Mutating a helical minibinder against the cell wall hydrolase SleB

Target, SleB: MIRNTWLAICLATILLMGPCPLWGQSQQAESAEVKAKVLEQSAASEGNATRPSPSDAITKPEAQAVDPSGENPLDDALTCLARTIYWEARGEEAAGIEAIANVVMNRLGHEGFPETICEVVKQGLEQGACQFSWWCDGLPDDAQEEEAYSAAKEIARKALNKQVQDRTGGALYFHRKDLTPQWAAEYVKTVVIGEHVFYKPEGGAAK

Starting binder, 73 residues: MSLEEKIEEYEYVNEILIMLDDMGHALLLMSMDPGEKEKAQEGMKIVAKLYEKHYKRAKELKKMIEEELAKMA

In the starting model, binder helix 1 lies along the target's L179–P181 loop, passes Q182, W183, Y187 and Y173, and reaches the G112–F113 loop. Binder helix 2 meets the target at G128, D137, G138 and R176. All structures and outcomes here come from computation, and none from measurement. Each candidate is made from, and compared with, the parent sequence, meaning the best design so far.

1. Our model estimates that L17H diminishes binding. In the parent sequence, L17 on helix 1 rests against target L179, whereas the candidate cannot be placed reliably on the target. The more polar histidine is probably a poor partner for that leucine. L17 stays.

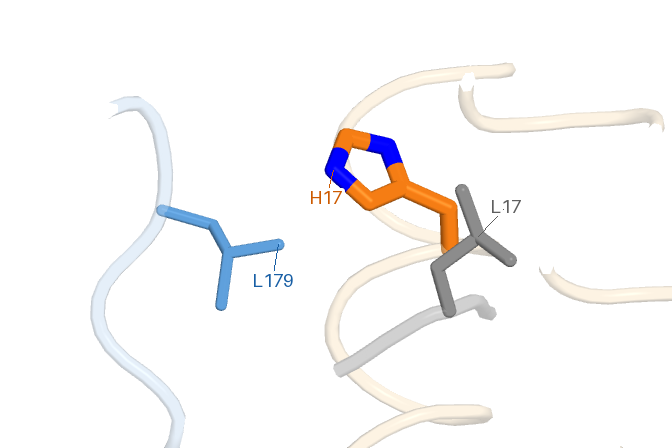
L17H beside target L179, with the old side chain in gray, the new one in orange and the target in blue. Throughout, dashed lines are the polar contacts of just the one model drawn; the text follows the consensus of the predictions, so the two can differ.

2. If A48G is introduced, binding is predicted to improve. A48 on helix 2 sits against target G128, while glycine keeps no stable contact. The binder shifts, and its M44 now meets target Q123. Removing the methyl group may let the helices settle into a better position. This candidate becomes the parent sequence.

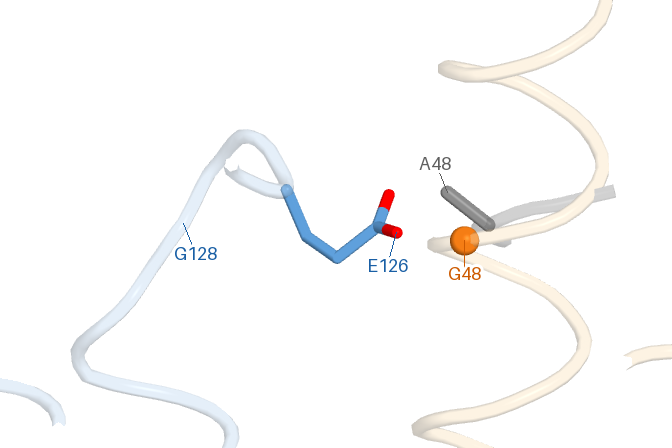
A48G near target E126 and G128.

3. Should H25R+M32S+Y55D be adopted, the target is expected to be held far more weakly. The parent's H25 lies among target Y173, W183 and Y187, its M32 covers target G112 and F113, and its Y55 hydrogen-bonds to target R176. The candidate has no dependable bound structure, so the damage cannot be traced to any one of these patches. It is dropped.

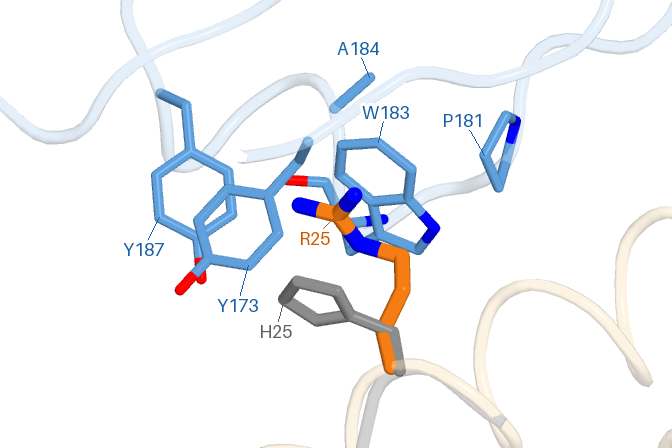
H25R overlaid on the parent's pose, among target Y173, W183 and Y187.

4. The binder with M32K+G48K is predicted to underperform the parent sequence by a wide margin. K32 hydrogen-bonds to target Y173 but gives up methionine's contact with F113, and K48 reaches target E126 and W135. The binder moves, and its Y55 loses the hydrogen bond to target R176. Lost nonpolar packing and added bulk at 48 are both plausible causes. Neither lysine is kept.

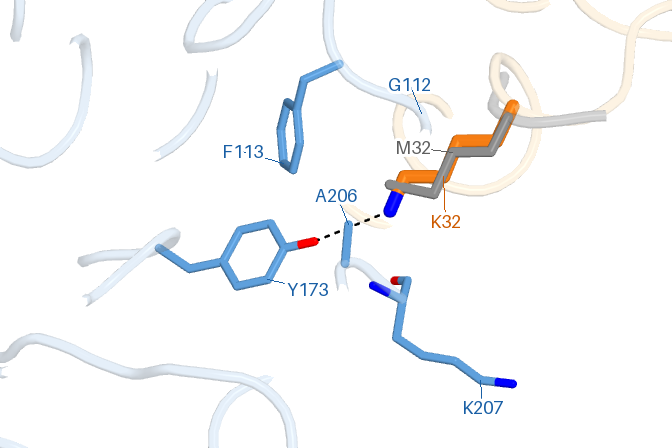
M32K with target G112, F113 and Y173.

5. By our model's estimate, D21V+H25M+G48K sharply diminishes binding. The parent's D21 and H25 hydrogen-bond to target W183 and Y187, respectively, and valine and methionine are ill-suited to those roles. That may explain the loss, although no reliable complex emerges and K48 could also contribute. The parent sequence stands.

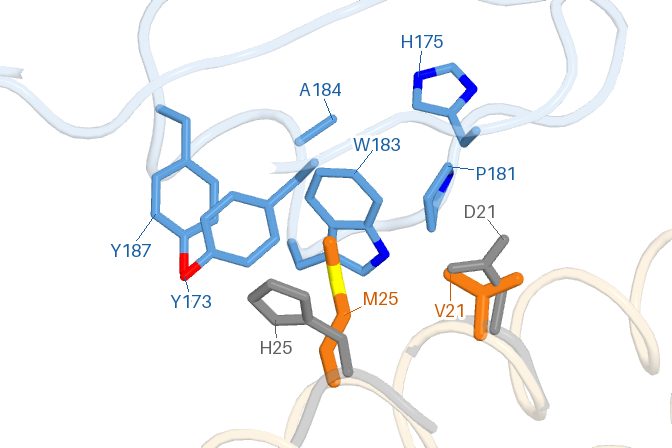
H25M and D21V superimposed on the parent's pose, near target P181, W183 and Y187.

6. If D22T+K56Y is introduced, modelled binding weakens greatly. Binder D22 hydrogen-bonds to the backbone of target Q182 and W183, while binder K56 has no lasting contact. The candidate's placement is uncertain. Losing the aspartate seems the likelier cause, but this pair does not separate the effects, and both mutations are discarded.

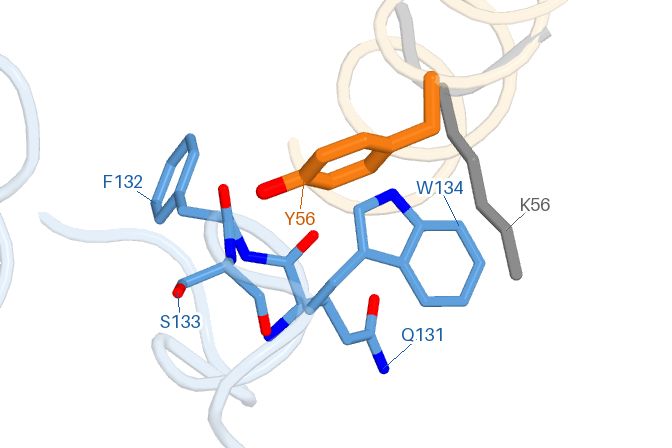
K56Y overlaid on the parent's pose, beside target Q131, F132, S133 and W134.

7. Should L29K+Y55L be adopted, the target is predicted to be held more tightly. Binder position 29 only grazes target Y173 and Y187, before and after. L55 still leans on target R176, without tyrosine's hydrogen bond. The binder repositions, bringing its Y51 against target Q127 and its K59 near the similarly charged target R176. These contacts do not clearly explain the gain. Both mutations enter the parent sequence.

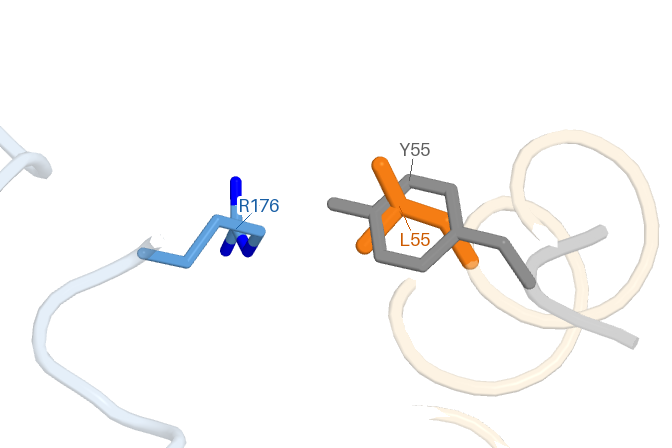
Y55L next to target R176.

8. The binder with D21S+M32F+M44L roughly matches the parent sequence in predicted binding. S21 preserves the contact with target P181 and the hydrogen bond to W183. F32 covers target G112 and F113 as methionine does, and position 44 remains peripheral. Each replacement appears to do much the same job as the original, and the set is not carried forward.

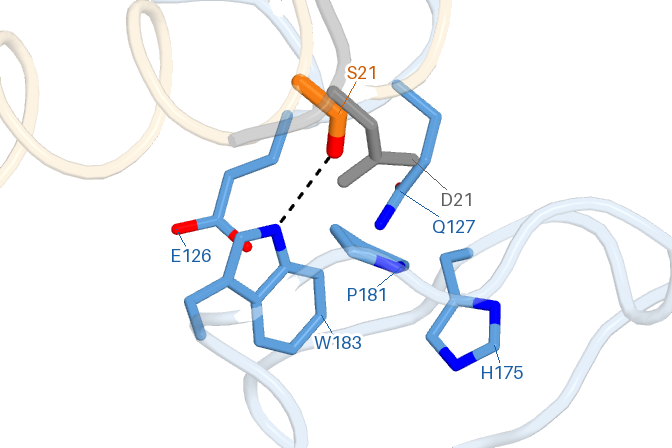
D21S with target H175, P181 and W183.

9. Our model estimates that I18T+M32F+E52S boosts binding. Position 18 trades packing on target L179 for a hydrogen bond to the T180 backbone, a natural role for threonine's hydroxyl. F32 stays over target G112 and F113, and position 52 moves from target G128 to C136. Elsewhere, binder Y10 gains a hydrogen bond and K62 a salt bridge, both with target D178, while binder Y51 leaves target Q127 for L179. Closer engagement of the target's D178–T180 loop may account for the gain. All three mutations join the parent sequence.

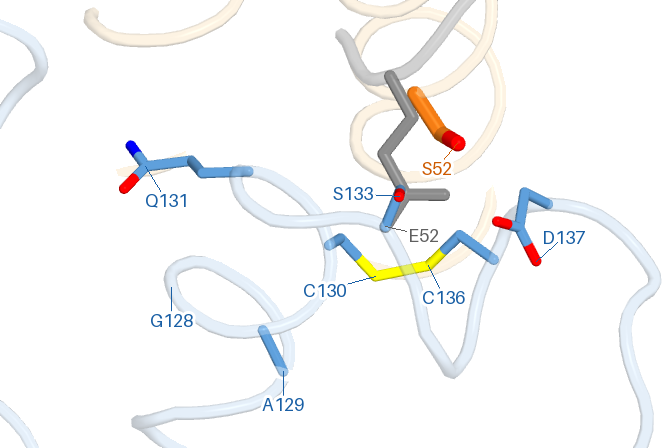
E52S near target G128, C136 and D137.

10. If L17Y+K29V+Y51W is introduced, binding is expected to weaken. Y17 touches target R176 as well as L179, V29 stays marginal, and W51 turns from target L179 to the L125–G128 stretch. In the shifted complex, binder N14 hydrogen-bonds to target R176, but binder T18 loses target T180 and binder K37 loses its salt bridge to target E119. The larger rings may displace the helices. The candidate is set aside.

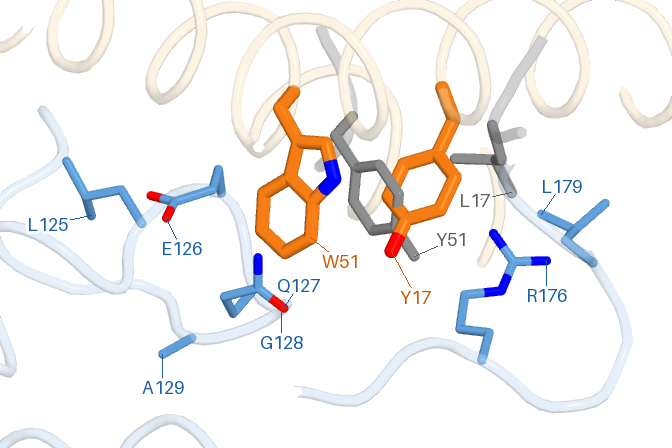
Y51W and L17Y with target L125–A129, R176 and L179.

11. Should L28F be adopted, the modelled hold on the target is weaker. L28 on helix 1 fits against target F113 and Y173. Phenylalanine keeps both and adds target Q123, yet the salt bridge from binder K37 to target E119 disappears. The ring may be too bulky to fit without disturbing its surroundings. L28 is retained.

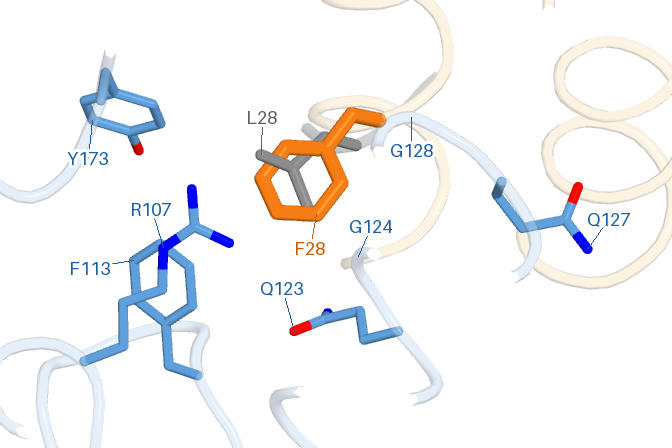
L28F among target F113, Q123 and Y173.

12. The binder with D22V falls far short of the parent sequence in computed binding. Valine still touches target P181 but loses the packing on Q182 and the hydrogen bonds to the Q182 and W183 backbone. A new salt bridge from binder K29 to target E186 does not compensate. Aspartate probably suits this spot because its carboxylate can cap backbone NH groups at the start of a target helix. D22 stays.

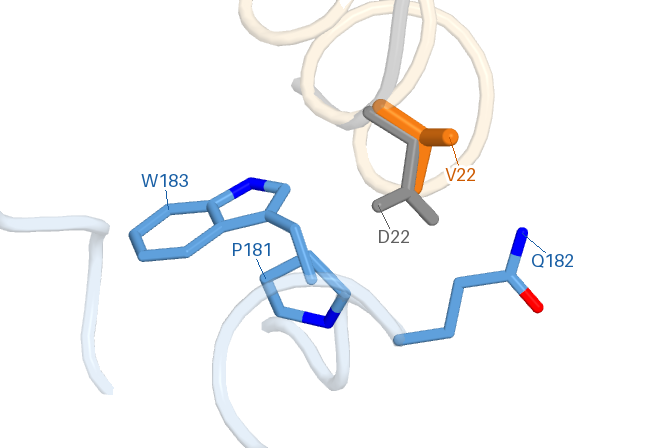
D22V beside target P181, Q182 and W183.

13. Our model estimates that T18L+K49M+S52V reduces binding. L18 spreads across target L179, T180 and P181 but lacks threonine's hydrogen bond, and positions 49 and 52 both leave target C136. Binder Y10, K37 and Y51 also lose their respective interactions with target D178, E119 and L179. The added nonpolar surface seems a poor exchange for these contacts, and the parent sequence is unchanged.

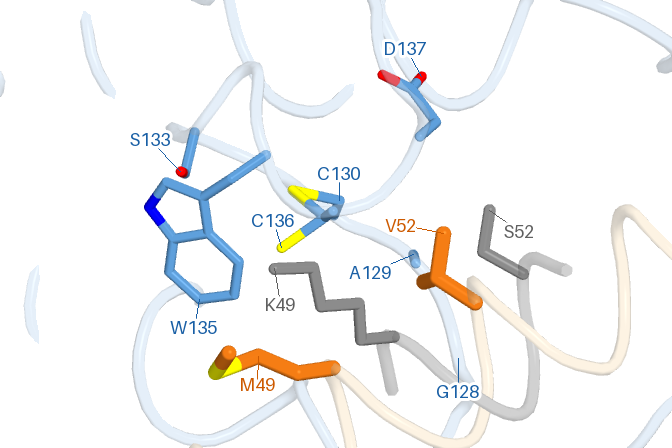
S52V and K49M near target C130, W135 and C136.

14. If D21L+G24S+G48I is introduced, predicted binding declines. L21 lies against target L179 and P181, with only its backbone now hydrogen-bonding to W183. Position 24 loses a faint contact with target Q127, and I48 meets target G124. Binder Y10 and T18 lose their hydrogen bonds to target D178 and T180, suggesting that the extra bulk unseats helix 1 from that loop. None of these mutations is kept.

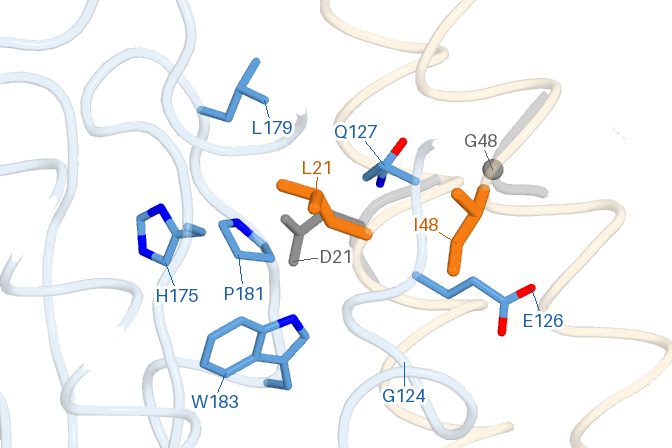
D21L and G48I with target G124, L179, P181 and W183.

15. Should H25W+F32R be adopted, the target is predicted to be held much more loosely. W25 still touches target W183 and Y187 but loses histidine's contact with Y173 and hydrogen bond to Y187. R32 abandons target F113 and hydrogen-bonds to Y173 and the G112 backbone. Binder L28 also comes away from target F113 and Y173. The new polar bonds apparently cannot replace close packing on this aromatic surface. The pair is rejected.

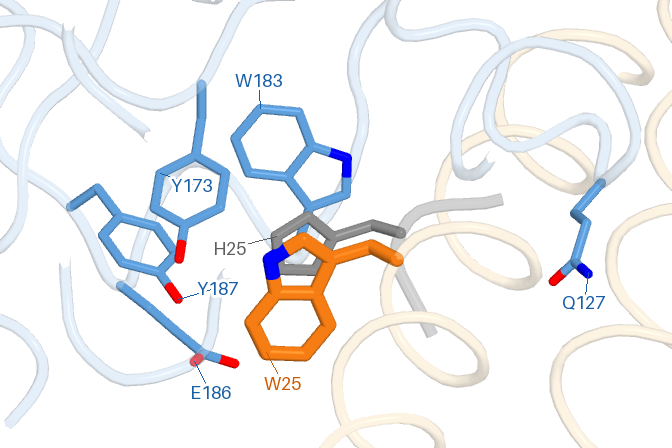
H25W among target Y173, W183 and Y187.

16. The binder with T18R is computed to underperform the parent sequence. Arginine stretches along target L179, T180 and P181 without threonine's hydrogen bond to the backbone. Binder N14 and L17 leave target L179, and binder Y10 loses its bond to target D178. A short hydroxyl-bearing side chain seems to fit this loop better than a long charged one, and T18 remains.

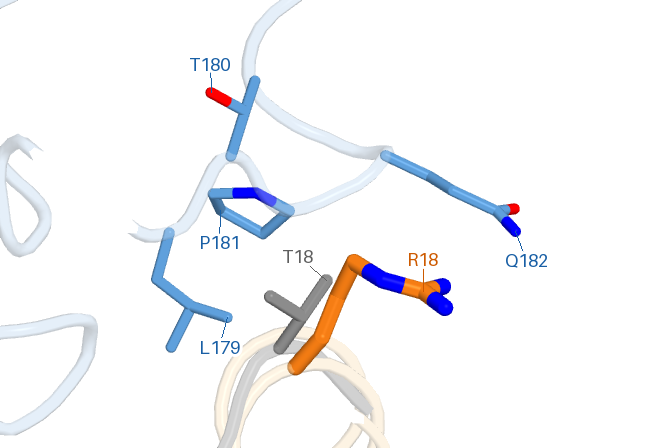
T18R along target L179, T180, P181 and Q182.

17. By our model's estimate, D21M+L28F+L55R greatly diminishes binding. M21 packs more widely but loses the hydrogen bond to target W183, and F28 slides from target Y173 toward Q123, E126 and Q127. R55 forms a salt bridge with target D178, yet places a positive charge beside R176, against which leucine simply packs. Binder Y10 and T18 again lose their hydrogen bonds. Both repulsion and displacement may contribute, and the candidate is dropped.

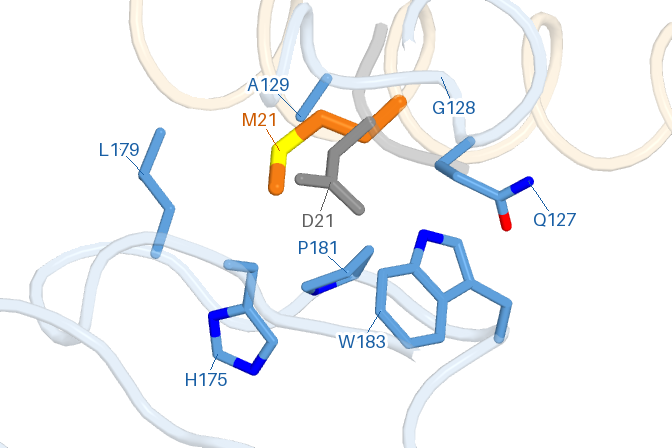
D21M with target G128, A129, L179, P181 and W183.

18. If H25A+F32R+S52D is introduced, binding is expected to weaken severely. No trustworthy complex is obtained, so any explanation rests on the parent's contacts. Alanine removes the ring that meets target Y173, W183 and Y187, while arginine and aspartate put charges where uncharged residues touch target F113 and C136. Any of these could matter. The parent sequence is kept.

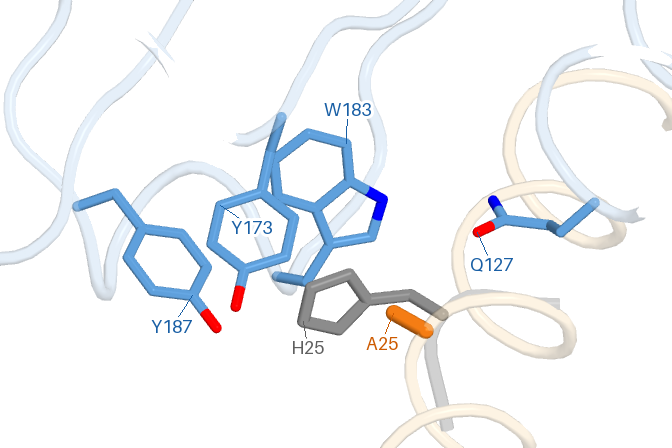
H25A superimposed on the parent's pose, with target Y173, W183 and Y187.

The best design overall is candidate 9, which carries I18T+L29K+M32F+A48G+E52S+Y55L. Its predicted binding is far better than that of the starting binder, and its interface is modelled with confidence.

Final binder: MSLEEKIEEYEYVNEILTMLDDMGHALLKMSFDPGEKEKAQEGMKIVGKLYSKHLKRAKELKKMIEEELAKMA

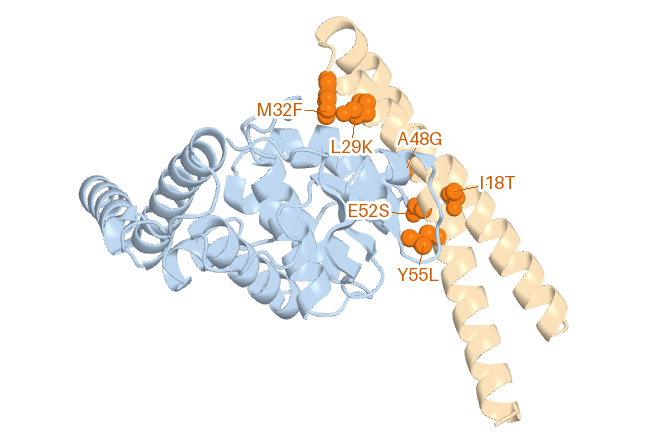
The final complex, with the target in pale blue, the binder in pale orange and side chains that differ from the start as orange spheres.

The predictions favor a binder whose helix 1 makes well-placed hydrogen bonds along target D178–Y187. The clearest case is aspartate at binder position 22, facing the backbone of target Q182 and W183. They also favor leucine at 17 against target L179, threonine at 18 for the target's T180 backbone, and a small polar residue at 21, aspartate or apparently serine, for target W183. Histidine at 25 combines aromatic packing with a hydrogen bond to target Y187. Every candidate replacing it fares far worse, though each also carries other mutations.

Near target F113, the preference is for leucine at binder position 28 and methionine or phenylalanine at 32. On helix 2, glycine is favored at 48, while S52 and L55 are supported only as members of combinations. Binder Y10 and K62 add polar links to target D178, as binder K37 does to target E119.

The predictions argue against valine at 22, histidine at 17, arginine at 18 and phenylalanine at 28. With less certainty, they also disfavor nonpolar residues at 21, bulk at 48 and positive charge at 32 or 55. A larger side chain that touches more of SleB is generally a poor trade in these models when it costs the existing hydrogen bonds and salt bridges.